Engineer: The target is a DUF6894 domain-containing protein from Mesorhizobium alhagi, possibly just one domain of it: MPRYFYDLESNGQIVLDKEGLDLAGIDAARDEAIDALTTMFPELVADTDRRALAANVRGETGSLLFKVFLTIEVIRAH

The starting binder is an antibody Fv: VH: QVQLKESGPGLVAPSQSLSITCTVSGLLFLFSVWNWVRQPPGKGLEWLGMIKPFGNTAYNSTLKSRLSISKDNSKSQIFLKMNSLQTIDDARYYCVRLGNSPNDPSYWGQGTLVTVSA VL: QAVVTQESALTTSPGETVTLTCRSSTGAVTTRHLVNWVQEKPDHLFTGLIGATSNRFPGVPARFSGSLIGDKAALTITGAQTEDEAIYFCALRTSSSAVFGGGTKLTVL

The predicted pose of the binder on its target:
Amino acid sequence: MPRYFYDLESNGQIVLDKEGLDLAGIDAARDEAIDALTTMFPELVADTDRRALAANVRGETGSLLFKVFLTIEVIRAH
Amino acid sequence: QVQLKESGPGLVAPSQSLSITCTVSGLLFLFSVWNWVRQPPGKGLEWLGMIKPFGNTAYNSTLKSRLSISKDNSKSQIFLKMNSLQTIDDARYYCVRLGNSPNDPSYWGQGTLVTVSA
Amino acid sequence: QAVVTQESALTTSPGETVTLTCRSSTGAVTTRHLVNWVQEKPDHLFTGLIGATSNRFPGVPARFSGSLIGDKAALTITGAQTEDEAIYFCALRTSSSAVFGGGTKLTVL
């Protein structure tokens, strides 16, 4: 099974994944990134009107394959 | 194939410090909030604290002065340090990831027993 | 800060419906508490059942359901089985804490 690496990014801060996960392929890797990001938001409750997270998914060669963004913005009305 | 494994000293002398390591595999370690929980013999569960993905920590307010949680992202390890142990701190200590959804279940380690004795 | 209260013990019979509750000293339990339910069996075997109030984890039997009833979180076992005899804990979460209840010992006779 191919191995995928998921770097976590928020507000310009990036933490590199050195372990990775073995998954069936790139569609599974995309679904895992989506699931991981949606899981994090309830536990990262922020006091700001804008929150953004990204998973930067790399393959075994270290090259970036794709990014997934999750952004929440609060738009206030009068 | 998710595994959380605690490793601790077993026996600790009174007033000494406890250090426990949790080693994680099969999960996206960086995308998780990691919790430490203990269970004294014959009693319920007591939450000790957590460490968030970017390293921010929070602690049980009654124990905060004695606790330190840290992690090593490169080794997928979480660390618990507790100072000034007394016999009241006898417990099985667990690392835990609490889940929120069908795709994100809770995971519990097997726990490591810690006994404080002279 | 919060004290989380559960029934200390409940007894049921196979096939019956039983409801365990989880109450907070600080006010009503809401979806913001992301209530977790966990089952403890011998020897210190902890299995997560439900997260975020009502989300059943993979492999958990459909007879387990989570909800909010009035001010409390609830775990309902519809059609209890002898293997459901265990201790059940709830946990109320925030961004900075996770407070466990005292646990309910469920006996199935």

Where does it sit?

Analyst: Against target strand residues such as Y6, L8 and A55, a helical stretch including E32, A36 and L37, and loop residues such as E19, L21 and M40. Numbering is sequential along each chain, not an antibody scheme. Every structure and outcome here is computed, with nothing measured.

Engineer: What comes of heavy F31→Y in CDR-H1 with heavy K52→Q in CDR-H2?

Analyst: The pair is expected to help and becomes the baseline. Heavy Y31 keeps phenylalanine's packing against target Y6, L8, A36, L37, M40 and A55, and adds hydrogen bonds to the backbone of Y6 and D7, presumably through its hydroxyl. Heavy K52 only grazes target E43 and L44, whereas glutamine hydrogen-bonds to the E43 backbone. Either mutation could supply the gain.

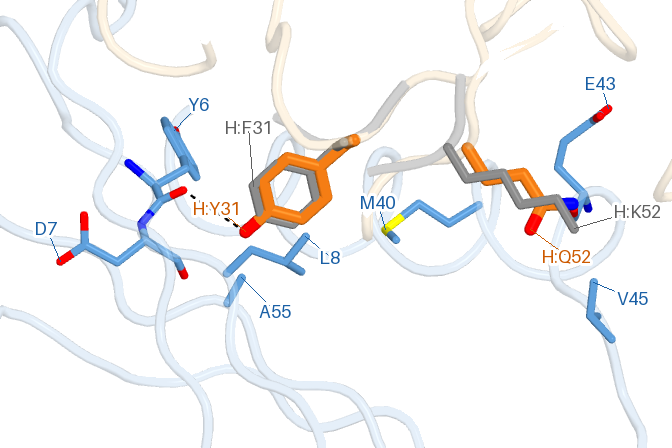
Heavy F31→Y and K52→Q near target Y6, D7, M40 and E43, with old side chains gray, new ones orange and target residues blue. Dashes in these pictures mark polar contacts in a single prediction; only those that persist from model to model count as bonds in the text.

Engineer: And heavy Q52→I on that baseline?

Analyst: The calculation disfavors it. Isoleucine rests against target L44, but its hydrocarbon side chain cannot replace the hydrogen bond to E43. Contacts shift elsewhere too, with heavy N73 leaving target V15. The lost polar bond may outweigh the new packing.

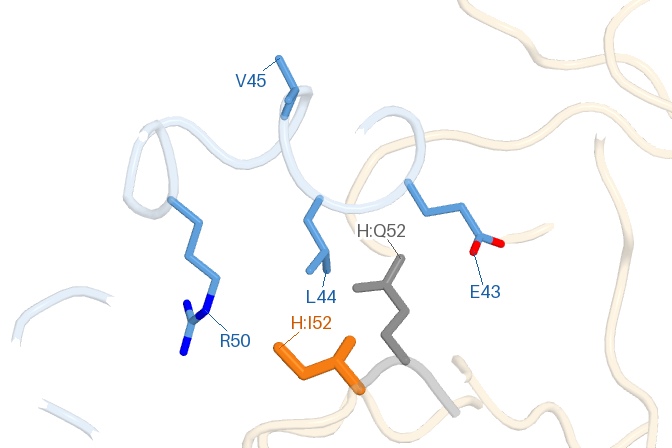
Heavy Q52→I with target E43, L44, V45 and R50.

Engineer: How about heavy L30→M with Y31→G, both in CDR-H1?

Analyst: That is expected to hurt badly. In the baseline, heavy L30 lies against target L8, V15 and D17, but this design cannot be placed reliably. Glycine removes the whole ring at 31, a likely cause, though methionine's share is unknown.

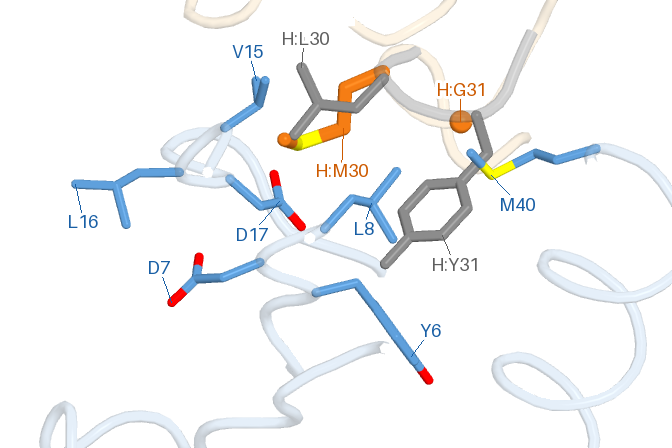
Heavy Y31→G and L30→M with target Y6, L8, V15, D17 and M40.

Engineer: What about heavy Y31→L alone?

Analyst: It is strongly disfavored by the calculation, and the binding position is again uncertain. Leucine is hydrophobic, but shorter and without a flat ring or hydroxyl. It probably cannot both fill the space between strand and helix and reach the target backbone.

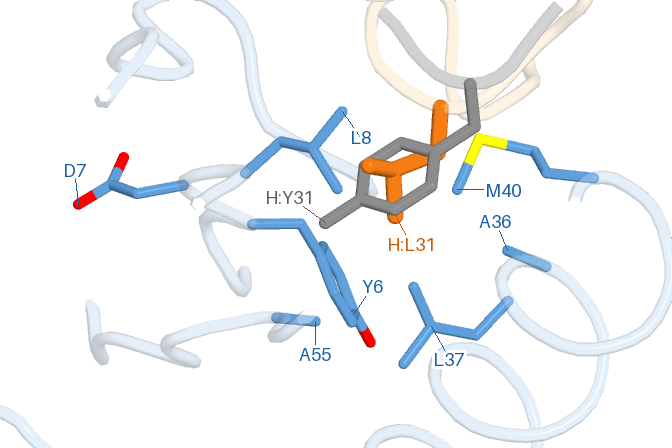
Heavy Y31→L with target Y6, L8, A36, L37, M40 and A55.

Engineer: Suppose the heavy chain takes L30→A, F54→L in CDR-H2 and D104→N in CDR-H3?

Analyst: Together they are expected to help, giving a new baseline. Heavy A30 only brushes target L8 and V15. Heavy 54 trades phenylalanine's contacts with target L8 and S10 for leucine's with M40, keeping L53. Heavy N104 hydrogen-bonds to target T39, which aspartate merely rests against, and removes a negative charge near an acidic surface. The backbone of heavy G26 also gains a hydrogen bond to target E19. No single mutation can take the credit.

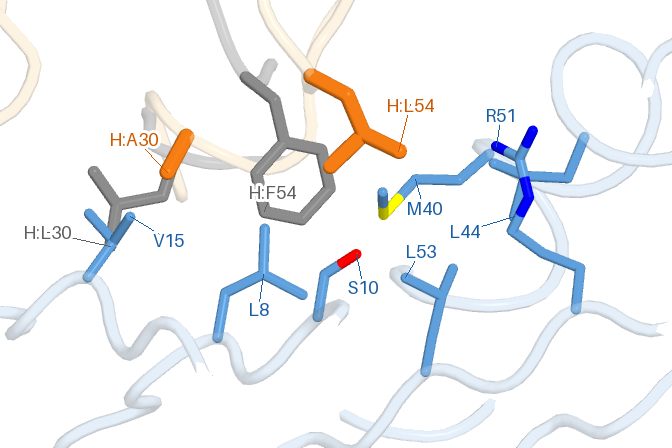
Heavy F54→L and L30→A with target L8, S10, V15, M40 and L53.

Engineer: What happens with heavy L28→P in CDR-H1, plus Q52→I and P53→I in CDR-H2?

Analyst: The calculation heavily disfavors this design and yields no dependable complex. In the baseline, heavy L28 nestles against target Y6, L21 and E32, heavy Q52 against E43, and heavy P53 against M40. Adding one proline and removing another could reshape both loops, and Q52→I is already disfavored on an earlier baseline.

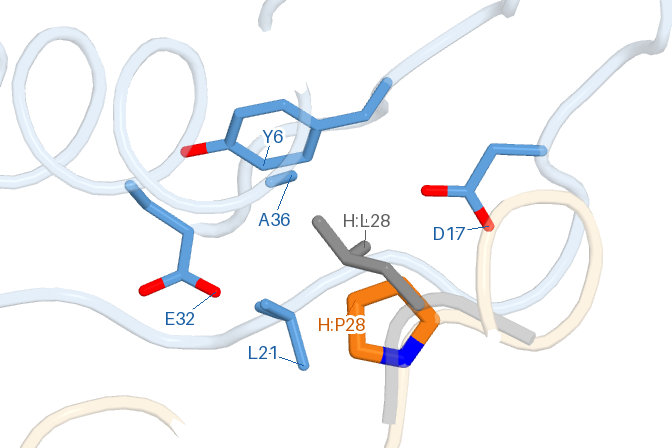
Heavy L28→P, with the variant laid onto the earlier design's pose, near target Y6, L21 and E32.

Engineer: How does heavy Y31→K fare?

Analyst: It is expected to hurt greatly, leaving the antibody without a settled position. Lysine has length and can donate hydrogen bonds, but it would bring a charge into largely hydrophobic surroundings while giving up the ring's broad packing.

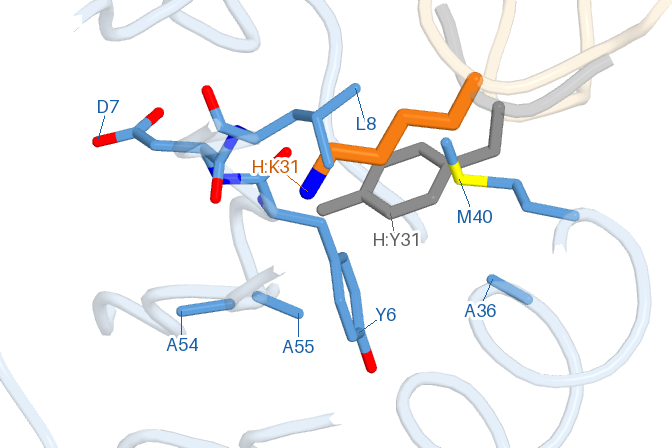
Heavy Y31→K, with the variant laid onto the earlier design's pose, near target Y6, L8, A36 and M40.

Engineer: And heavy S32→Y, next door in CDR-H1?

Analyst: The calculation disfavors it by a wide margin. Serine has no consistent target contact. Tyrosine reaches target T39, while heavy L54 loses target L53. The bulk may disturb the fit, but these contacts alone don't explain so large a drop.

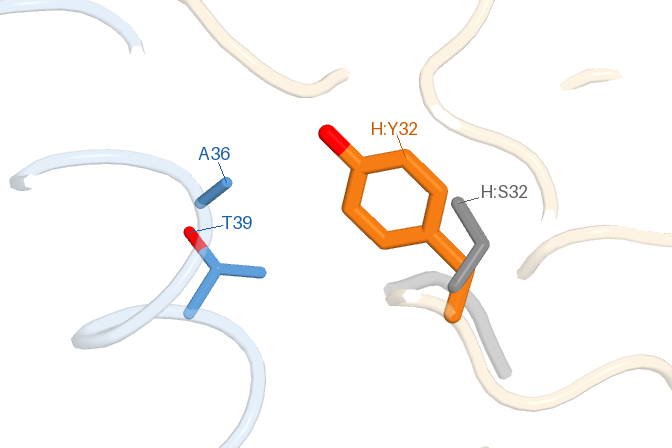
Heavy S32→Y with target A36 and T39.

Engineer: What does heavy L28→I do?

Analyst: It is expected to hurt severely. Leucine's fit against target Y6, L21 and E32 gives way to an unresolved binding position. Isoleucine is the same size but branches closer to the backbone, which suggests that shape matters here beyond hydrophobicity.

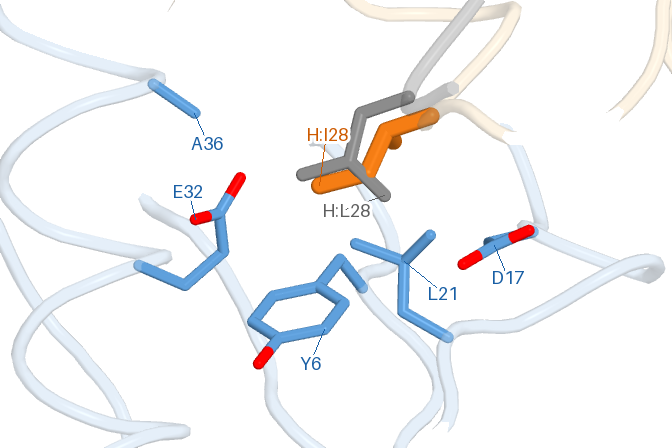
Heavy L28→I with target Y6, D17, L21, E32 and A36.

Engineer: What about heavy L54→M?

Analyst: Methionine is strongly disfavored by the calculation. It lies against target L8, S10 and V15 instead of leucine's partners, M40 and L53. Compact, branched leucine may hold that spot better than a longer, flexible chain.

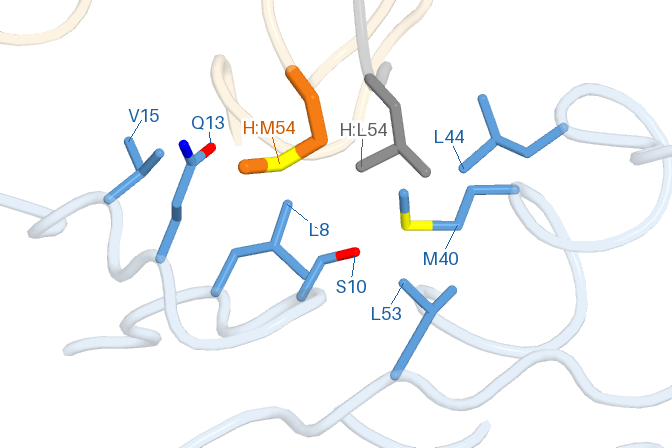
Heavy L54→M with target L8, S10, V15, M40 and L53.

Engineer: And heavy L28→S together with L54→F?

Analyst: Those are expected to hurt a great deal. Serine gives up leucine's packing and just skims target D17 and E19. Phenylalanine leaves target M40 and L53 for L8, E9, S10, Q13 and V15. Heavy Y31 loses its bond to target D7 and its contact with L37, and heavy G26 lets go of E19. Earlier baselines accommodate F54, so I suspect the serine, but this design doesn't separate them.

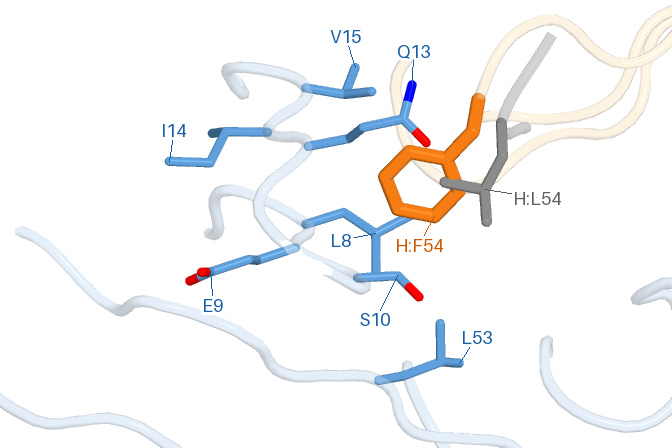
Heavy L54→F, with the old binder laid onto the new pose, near target L8, S10, Q13 and V15.

Engineer: How does heavy P53→I go with heavy N103→F in CDR-H3?

Analyst: The calculation sharply disfavors the combination. Isoleucine still meets target M40, but phenylalanine cannot make asparagine's hydrogen bond to target D35 and hardly reaches it. Heavy L28 also loses target E32, and heavy L54 loses L53. The missing bond, a loop loosened without proline, or both could be responsible.

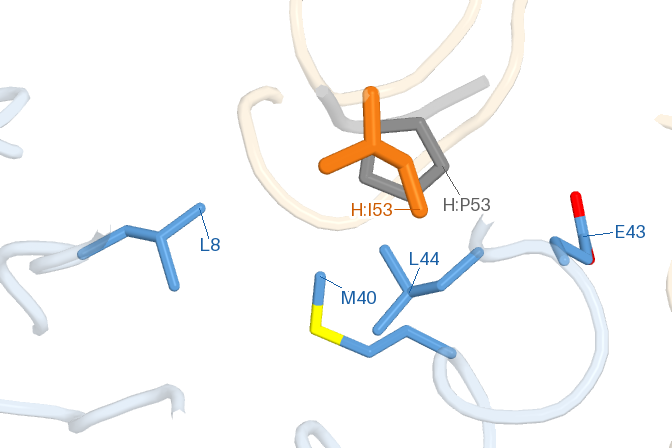
Heavy P53→I with target L8, M40, E43 and L44.

Engineer: What of heavy Y31→Q?

Analyst: Glutamine is expected to hurt substantially, with no trustworthy placement on the target. Its amide can form hydrogen bonds but offers little hydrophobic surface. Alongside leucine and lysine, it suggests that this position needs an aromatic ring.

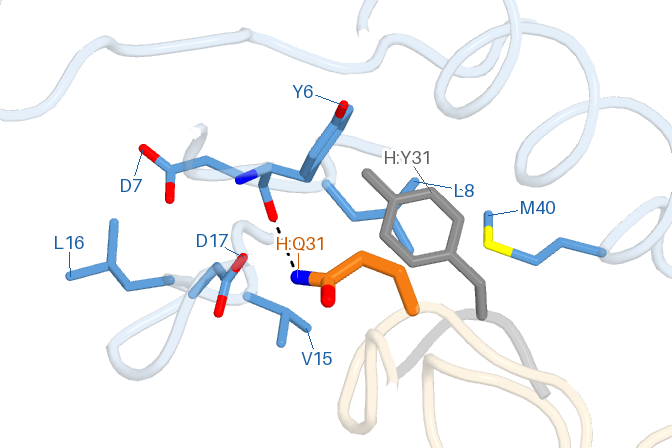
Heavy Y31→Q with target Y6, D7, L8 and M40.

Engineer: Suppose heavy G26→D in CDR-H1 joins heavy L28→G and L54→A?

Analyst: That design is heavily disfavored by the calculation, and its position is uncertain. Both leucines lose their packing bulk, and aspartate puts a negative charge where the baseline's backbone bonds to acidic target E19. Any of these could contribute.

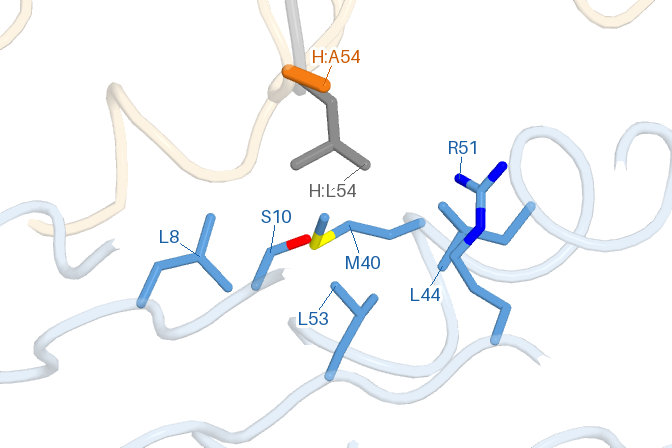
Heavy L54→A, with the variant laid onto the earlier design's pose, near target L8, M40, L44 and L53.

Engineer: What about light R93→Y in CDR-L3?

Analyst: The calculation favors it, and it becomes the baseline. Arginine forms a salt bridge with target E43 in the starting design, but has no lasting contact by this stage. Tyrosine settles against target F41, and heavy V33, light L34 and light S95 now meet F41 too. The ring plausibly helps form a nonpolar cradle for it.

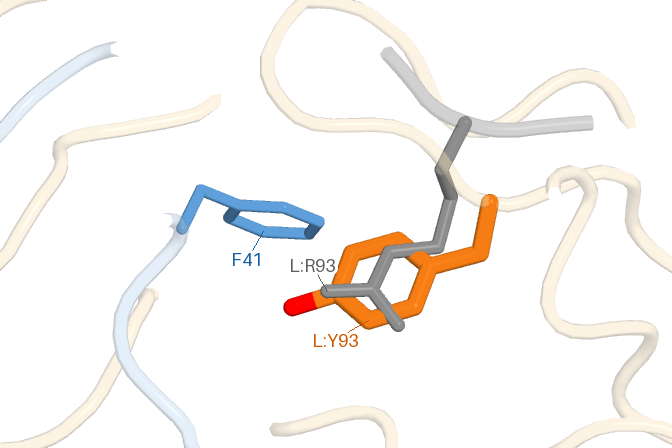
Light R93→Y with target F41.

Engineer: And heavy G26→P with light S95→G in CDR-L3?

Analyst: Together they are expected to hurt badly. Proline has no backbone NH to donate, and the hydrogen bond to target E19 disappears, although heavy S25 picks one up. Glycine loses light S95's packing on target F41 and L44 and its hydrogen bond to E43. Heavy V33 also leaves F41. Either mutation could drive the loss.

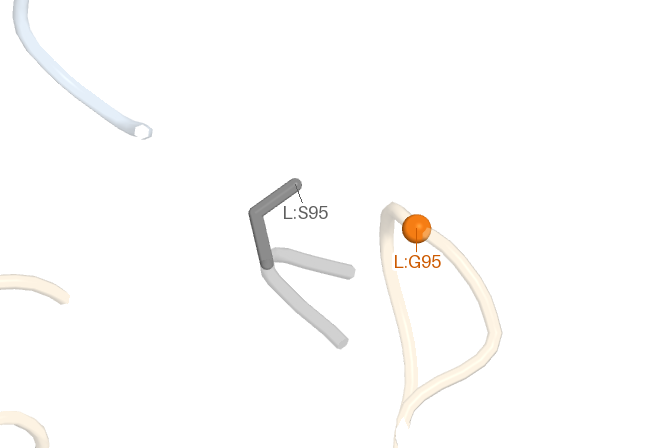
Light S95→G, with the old binder laid onto the new pose and no target residue close enough to draw.

Engineer: Which design comes out best overall?

Analyst: The one carrying heavy L30→A, F31→Y, K52→Q, F54→L and D104→N with light R93→Y. The calculation favors it far above the start and models its interface confidently. Its sequence is: VH: QVQLKESGPGLVAPSQSLSITCTVSGLLFAYSVWNWVRQPPGKGLEWLGMIQPLGNTAYNSTLKSRLSISKDNSKSQIFLKMNSLQTIDDARYYCVRLGNSPNNPSYWGQGTLVTVSA VL: QAVVTQESALTTSPGETVTLTCRSSTGAVTTRHLVNWVQEKPDHLFTGLIGATSNRFPGVPARFSGSLIGDKAALTITGAQTEDEAIYFCALYTSSSAVFGGGTKLTVL

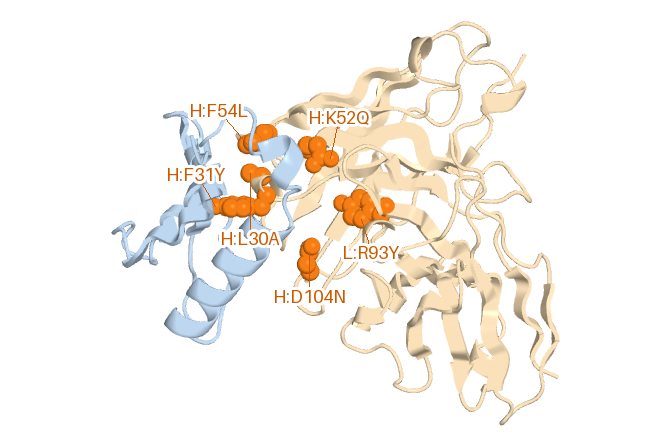
The whole final complex, with the target pale blue, the binder pale orange and side chains that differ from the start as orange spheres.

Engineer: So what does this target want from a binder?

Analyst: The predictions favor an aromatic anchor at heavy 31, with tyrosine filling the space between strand and helix and bonding to the backbone of target Y6 and D7. They favor leucine at heavy 28 against target Y6, L21 and E32, leucine at heavy 54 against L53, and tyrosine at light 93 against F41. Glutamine is preferred to isoleucine at heavy 52, though in the best design it rests on target L44 without its earlier hydrogen bond.

With less certainty, since they change only in combinations, the predictions support keeping heavy G26 at target E19, heavy P53 at M40, heavy N103 at D35, heavy N104 at T39 and light S95 at E43. They argue against nonaromatic residues at heavy 31, a bulky ring at heavy 32, and even conservative replacements for the leucines at heavy 28 and 54.